# Shaping a nanobody against a Spo0E-like protein

The target is a Spo0E-like sporulation regulatory protein from the Rhizobium/Agrobacterium group, and the binder is a 124-residue nanobody. All structures and effects described here come from computational prediction, and real binding may differ.

Target sequence, possibly a single domain: MNPPAPRDTAPTPVAVTQHVELLRQEIEELLDSKFRAYGSANLNAAEVARLDSEIERLNAIIARYRTLGLLG

Starting nanobody: QVKLEESGGGLVQAGGSLRLSCAASERSFNNYPVAWFRQAPGAEREFVAVIMAKDGRTYYADSVKGRFTISRDNAKVTVYLQMNNLKREDTAVYFCAVRVILGLDPAFDRLEYWGQGTQVTVSS

Folding the sequences together gives this model.
Amino acid sequence: MNPPAPRDTAPTPVAVTQHVELLRQEIEELLDSKFRAYGSANLNAAEVARLDSEIERLNAIIARYRTLGLLG
Amino acid sequence: QVKLEESGGGLVQAGGSLRLSCAASERSFNNYPVAWFRQAPGAEREFVAVIMAKDGRTYYADSVKGRFTISRDNAKVTVYLQMNNLKREDTAVYFCAVRVILGLDPAFDRLEYWGQGTQVTVSS
């Protein structure tokens, strides 16, 4: 009985495209939360800064896909 | 080159109206929220209004609710700020801004785009 072949786990173009779309959607939700906070009477500058940091983190993941040549 | 340009500012009497425009040179700006900020002399820049891309939802600063309306015309790649019942406190330079997802659209080379601003002056 032969051992099973190693499984290829490298990301595919479809998997990258799906992940980018999920990241884009999450960034949109974070922006919505940020601007909702701006419109509130009790603006919390620390919460806005936290949302901005998370948005930058997600943007960096998408930018890494581009650097690695995995986008489009 | 990707740019935002504000227009429509000017001198207006208190109680009057102005309509500001923010025109973008790149159509993919239609995919992002566009916000207006303002800055009075000696003050920090403050949020005024935003229109979200996906569902057109809007948010306003408390100081302008009921007086200002933000809208968007995707065919012209332009966002508008209709300012009614203007007060002296509304005197400021008004800027439009967009924050993009760098890496998704090759036309963008920075995370944020700001116009150069348009002056609104409300006289008594």

Numbering is sequential along each chain and follows no antibody scheme. The target site is mostly helical. One stretch presents hydrophobic I27, L31 and F35 among charged R24, E28, D32, K34 and R36, while another supplies E56, N59, I62 and R66. The nanobody meets them with its framework and its three variable loops, CDR1 to CDR3. Each mutant is made from, and compared with, the working design, meaning the best sequence so far.

## CDR3 and the hydrophobic patch

The first mutant is L104F+D105I. In CDR3, L104 rests against target R24, and D105 grazes target R66. The predicted effect on binding is unfavorable. No reliable bound arrangement emerges, so contacts cannot explain the loss.

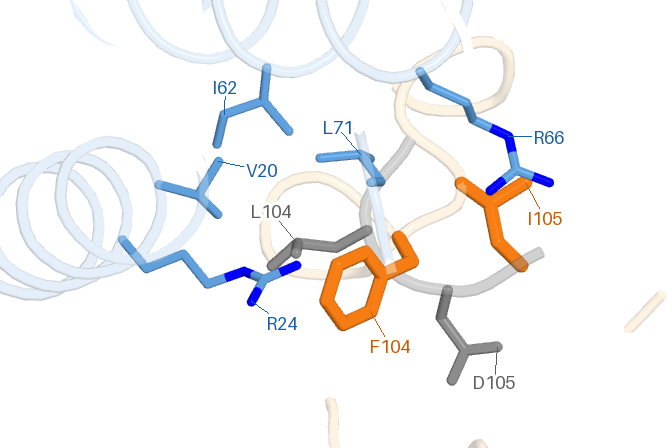
L104F+D105I near target R24, I62 and R66, with old side chains gray, new ones orange and target residues blue. In every panel, a dashed line is a polar contact in that particular model; the discussion ignores those that don't recur across predictions.

V50W+I101A changes a CDR2 valine lying against target F35 and a CDR3 isoleucine touching target R24, I27 and I62. This mutant is expected to bind far less avidly than the working design. Its placement is uncertain, but tryptophan may crowd one contact while alanine leaves the other underfilled.

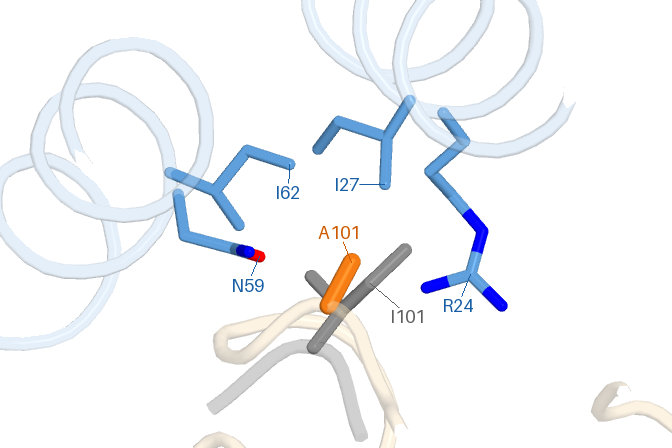
I101A beside target R24, I27, N59 and I62.

Y59F+R99E+I101G alters the same isoleucine and two polar side chains. Binder Y59 hydrogen-bonds to target D32, while binder R99 forms salt bridges with target D52 and E56 near the like charge of K34. Predicted affinity decreases. E99 now pairs with target K34, but F59 loses target D32 and G101 only brushes target N59. Those losses plausibly outweigh the new charge pair.

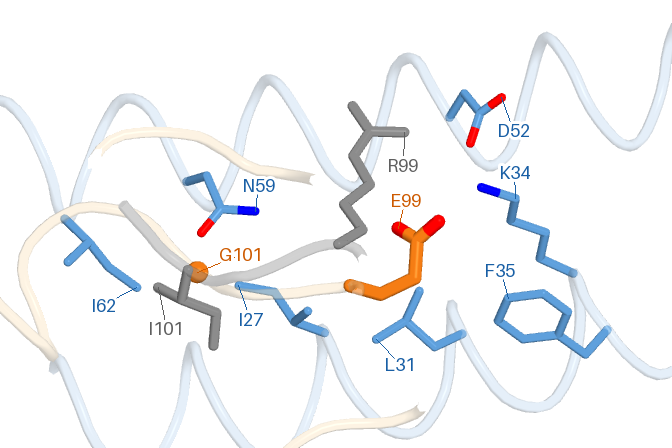
R99E+I101G with target L31, K34, F35, D52 and N59.

M52S+Y59R replaces CDR2 residues that together cover target L31, D32, F35 and R36. With these mutations, modelled binding declines sharply. The complex is poorly defined, perhaps because a short serine and a charged arginine cannot replace the packing of methionine and an aromatic ring.

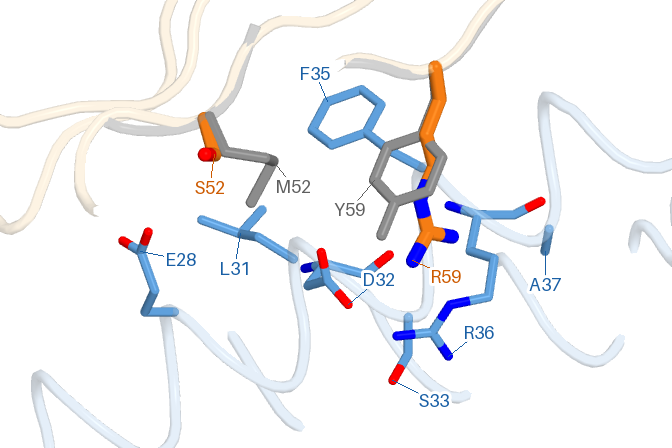
M52S+Y59R laid onto the earlier design's pose, near target L31, D32, F35 and R36.

In P33I+L111M, the original CDR1 proline contacts target L31, and the CDR3 leucine just reaches target N59. The computed effect on binding is unfavorable. I33 extends to target F35 and M111 settles against target N59, but binder R99 loses its salt bridge to target E56. Added packing need not make a better interface.

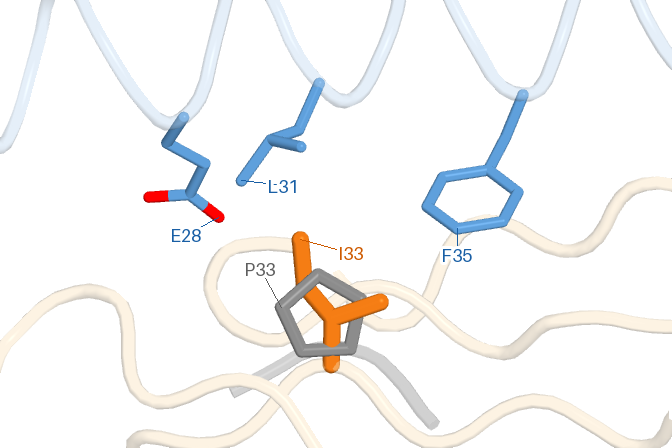
P33I beside target E28, L31 and F35.

A35V+L104Y enlarges the binder alanine facing target F35 and the leucine facing target R24. The mutant is predicted to bind more avidly and becomes the working design. Both new residues keep those partners. Binder R99 gains target L31 and F35 but loses E56, binder I101 trades target I62 for E28, and binder G103 loses its backbone hydrogen bond to target R66. Better coverage of the hydrophobic patch may explain the gain, though neither mutation is tested alone.

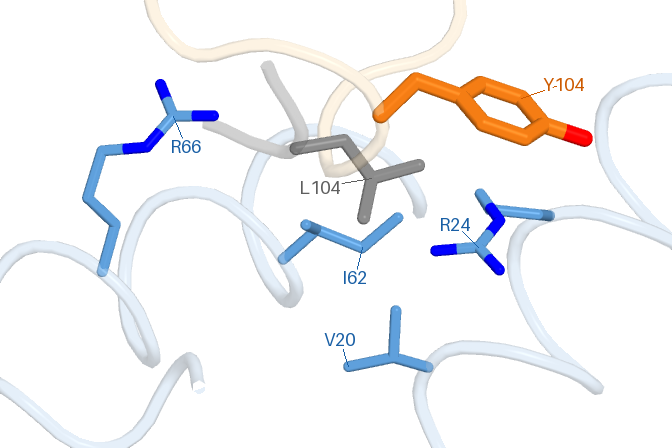
L104Y with target V20, R24, I62 and R66.

## The CDR3 tip and the CDR2 face

L102I+G103S acts where the backbone of binder L102 hydrogen-bonds to target N59 and its side chain meets target N59 and I62. Binder G103 skims target R24, I62 and R66. Predicted affinity falls steeply, and no dependable pose is found. Branching near the backbone and losing a flexible glycine could each disturb the loop's shape.

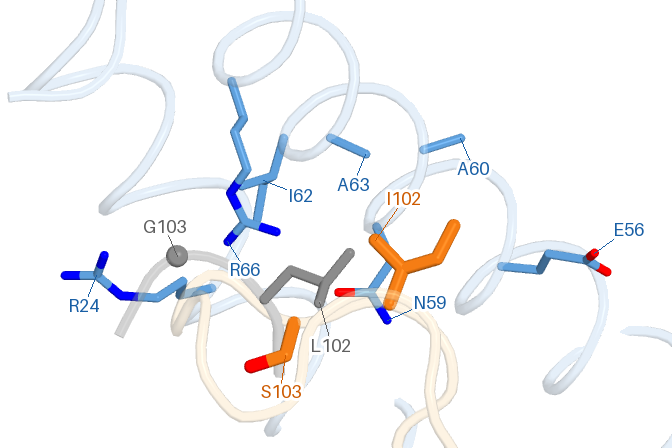
L102I+G103S superimposed on the earlier design's pose, near target N59, I62 and R66.

M52R+Y104A replaces the methionine on target L31 and D32 and the tyrosine on target R24. Modelled binding declines greatly, leaving the nanobody's position unresolved. Arginine could in principle pair with a nearby acid, but its charge may be costly to bury against target L31. Alanine also offers little packing surface.

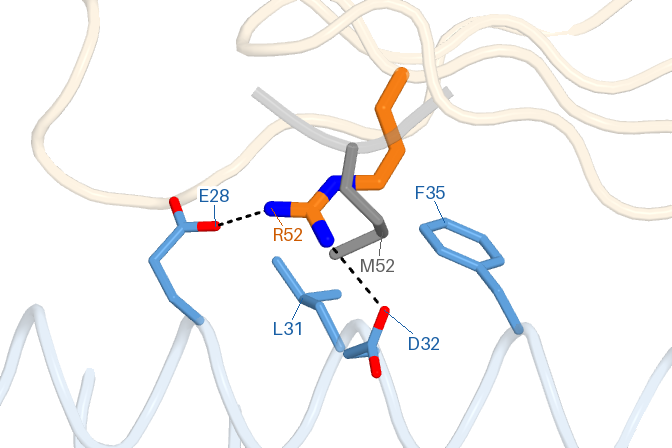
M52R beside target E28, L31, D32 and F35.

In A53M+Y59D, the original alanine lightly touches target E28, and the tyrosine lies across target D32, F35 and R36. The predicted effect on binding is strongly unfavorable. No trustworthy structure results, but aspartate would remove the ring and put a negative charge near target D32, a likely source of repulsion.

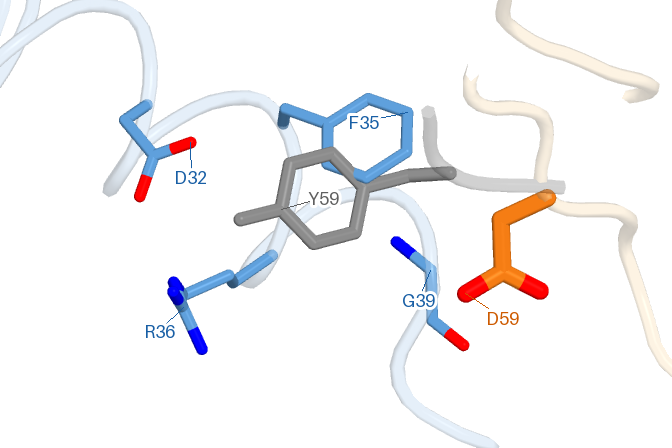
Y59D with target D32, F35, R36 and G39.

V100P+I101L+Y104R alters CDR3, where V100 grazes target N59, I101 spans target R24, I27, E28 and L31, and Y104 meets target R24. The mutant is expected to bind much less avidly. Its contacts cannot be assigned with confidence, although proline's restriction of the backbone is one possible cause.

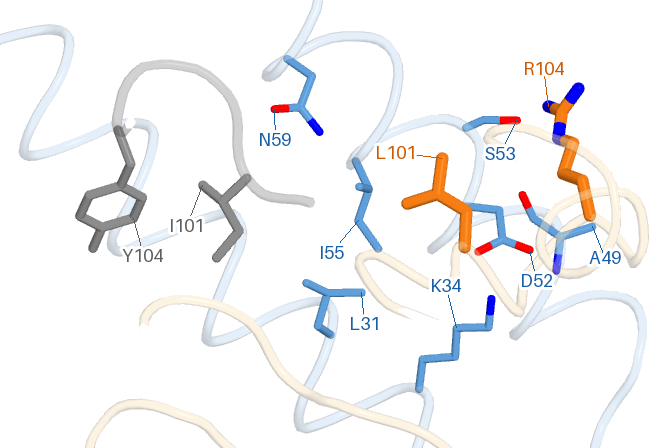
I101L+Y104R laid onto the earlier design's pose, with target L31, K34, D52 and N59.

## Around target E28, L31 and F35

K54T+R99F+F108W spans CDR2 and CDR3. Binder K54 contacts target E28 and hydrogen-bonds to it through the backbone. Binder R99 lies on target L31 and F35, paired with D52 but close to K34, while binder F108 has no steady partner. Predicted affinity increases, and all three mutations enter the working design.

T54 adds a side-chain hydrogen bond to target E28, and binder L111 gains target E56. F99 keeps the hydrophobic contacts and gives up the salt bridge, while W108 makes no lasting contact. A neutral ring probably suits this patch by avoiding repulsion from target K34, but its contribution cannot be separated from the others.

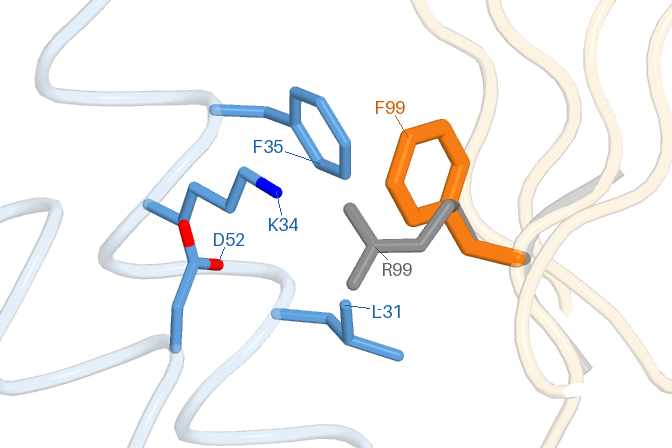
R99F among target L31, K34, F35 and D52.

Y59F+G103A removes the hydroxyl that bonds to target D32 and adds a methyl group to the glycine near target R24, I62 and R66. Modelled binding declines sharply. F59 retains its packing without the hydrogen bond, while binder I101, L102 and Y104 lose target E28, I62 and R24, respectively. Both the missing bond and a displaced CDR3 may contribute.

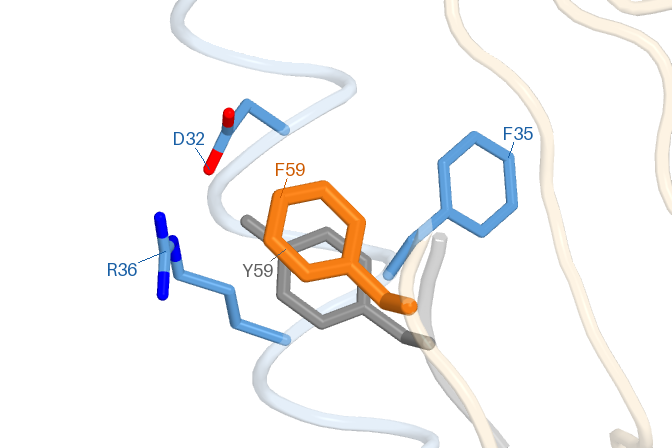
Y59F beside target D32, F35 and R36.

V50T+F99G changes the valine on target F35 and the phenylalanine on target L31 and F35. The computed effect on binding is strongly unfavorable, with no well-defined complex. Making one side chain polar and removing the other probably leaves the hydrophobic patch poorly covered.

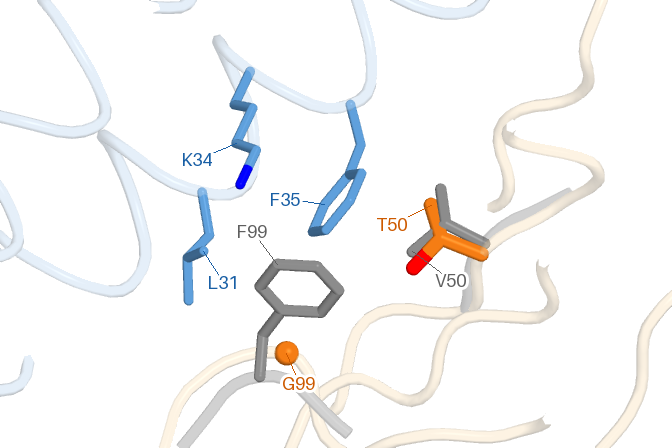
V50T+F99G with target L31, K34 and F35.

In R57E+I101W+G103E, the original arginine forms a salt bridge with target D32, the isoleucine lies along the target helix from R24 to L31, and the glycine skims target R66. The mutant is predicted to bind far less avidly. W101 keeps the isoleucine's partners and the E103 backbone bonds to target R66, but E57 disengages and binder Y104 shifts from target R24 to L71. Charge reversal beside target D32 is a likely contributor.

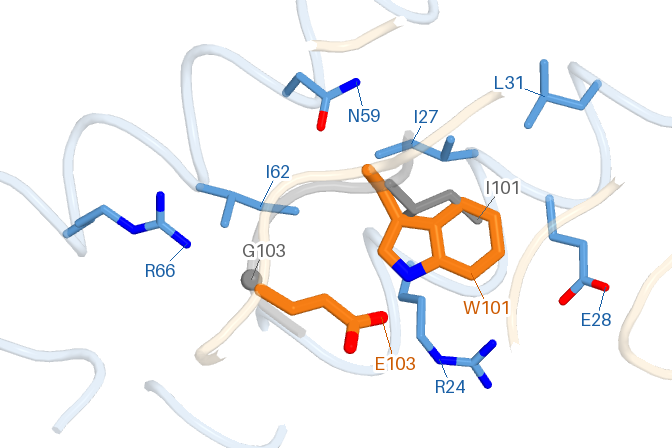
I101W+G103E near target R24, I27, E28, L31 and R66.

V50F+A53R enlarges the valine against target F35 and an alanine whose backbone now hydrogen-bonds to target E28. Predicted affinity decreases. F50 still meets target F35 and R53 forms a salt bridge with target E28, but binder T54 loses its backbone bond to that glutamate. The added bulk may push CDR2 out of position.

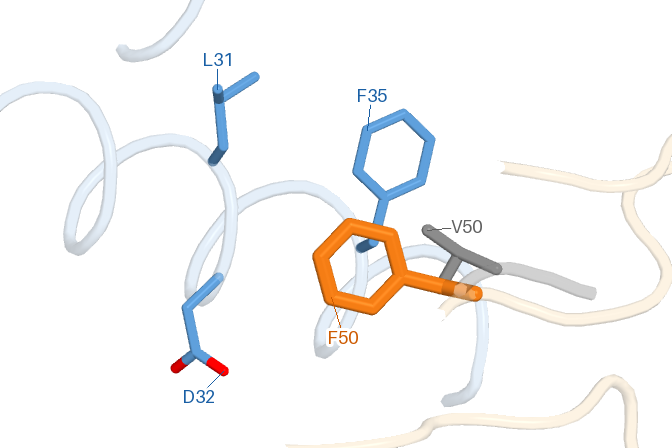
V50F beside target L31, D32 and F35.

V35A+D55G reverts the binder valine facing target F35 and replaces a CDR2 aspartate that has no stable target contact. Modelled binding improves, and the pair is carried forward. A35 still touches target F35, while binder A53 loses its backbone bond to target E28, so contacts do not explain the gain. Glycine might ease the CDR2 turn.

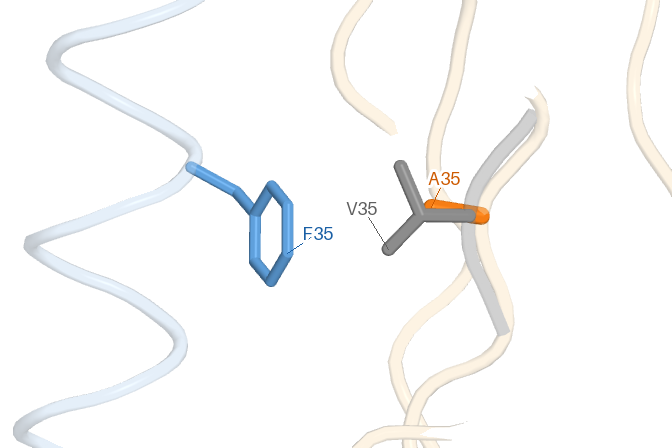
Binder mutation V35A beside target F35.

## The loops facing target R24, E28 and R66

In P33Y+T54V+G103N, the original proline meets target L31, the threonine hydrogen-bonds to target E28, and the glycine lies near target R66. The predicted effect on binding is unfavorable. Y33 reaches target E28 and the N103 backbone bonds to target R66, but V54 loses its hydrogen bonds and binder F99 leaves target L31. The large tyrosine may displace that phenylalanine.

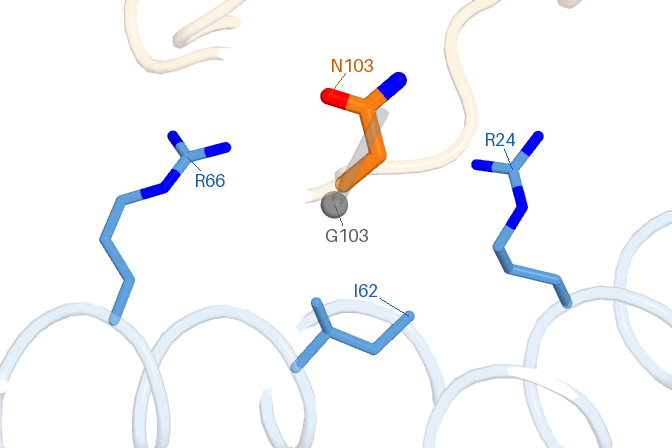
G103N with target R24, I62 and R66.

T54I+I101V+Y104R replaces the threonine bonded to target E28, the isoleucine on target R24, I27, E28 and L31, and the tyrosine on target R24. The mutant is expected to bind about as well as the working design, which is retained. I54 only packs against target E28, and V101 keeps target R24 and I27. New hydrogen bonds may compensate for the losses: the CDR3 backbone engages target R24 and R66, and R104 reaches target T17 and the backbone of target L71.

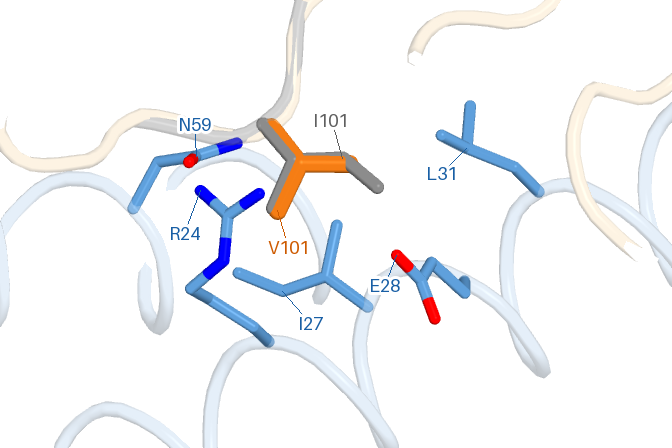
I101V beside target R24, I27, E28 and L31.

In Y59L+I101L+L102Y, the original tyrosine now hydrogen-bonds to target D32 and R36, the isoleucine runs from target R24 to L31, and the leucine holds target N59 and I62. Predicted affinity drops greatly. L59 loses the hydrogen bonds, L101 loses target E28 and L31, and Y102 only grazes its partners. These side chains apparently fit less closely despite remaining largely hydrophobic.

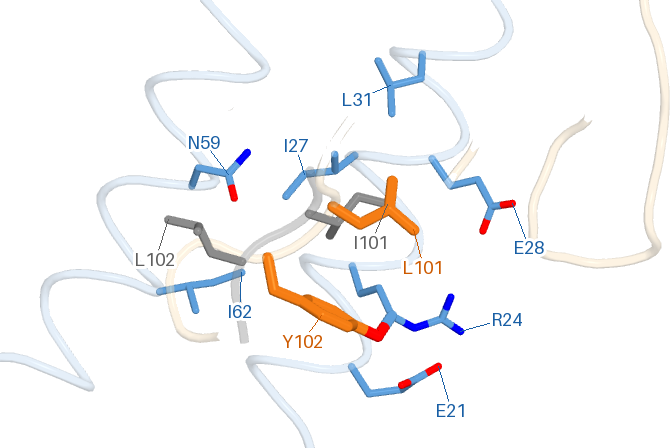
I101L+L102Y near target R24, I27, N59 and I62.

## The whole interface

The best design is the one produced by V35A+D55G. It differs from the start by K54T+D55G+R99F+L104Y+F108W and is predicted to bind far better, with a confidently modelled interface.

Final nanobody: QVKLEESGGGLVQAGGSLRLSCAASERSFNNYPVAWFRQAPGAEREFVAVIMATGGRTYYADSVKGRFTISRDNAKVTVYLQMNNLKREDTAVYFCAVFVILGYDPAWDRLEYWGQGTQVTVSS

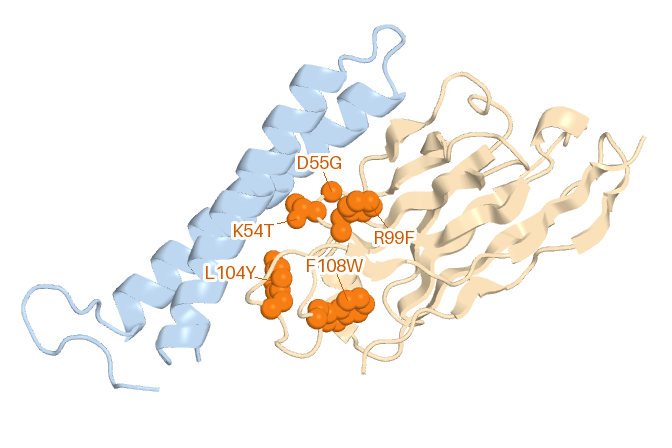
The final complex, with the target pale blue, the binder pale orange and side chains that differ from the start as orange spheres.

Because every mutant combines mutations, preferences at single positions remain inferences. The predictions favor a fitted, uncharged cover over target L31 and F35. The binder supplies it with compact P33, A35 and V50 alongside the larger F47, M52 and F99.

Around that patch, they favor specific polar partners. Binder Y59 provides a ring and a hydroxyl for target D32 and R36, and binder R57 provides a positive charge for target D32. Binder T54 hydrogen-bonds to target E28, and framework K65 to the backbone of target G39.

In CDR3, they favor a β-branched residue at 101 against target R24 and I27, leucine at 102 against target N59 and I62, glycine at 103, and tyrosine at 104 against target R24. Binder positions 54, 101 and 104 have some latitude, since isoleucine, valine and arginine there are together about neutral.

The predictions disfavor mutants that add bulk at binder position 33 or 50, make 52 polar, place an acid at 57 or 59, remove the Y59 hydroxyl, strip the side chain from 99 or 101, or give one to G103.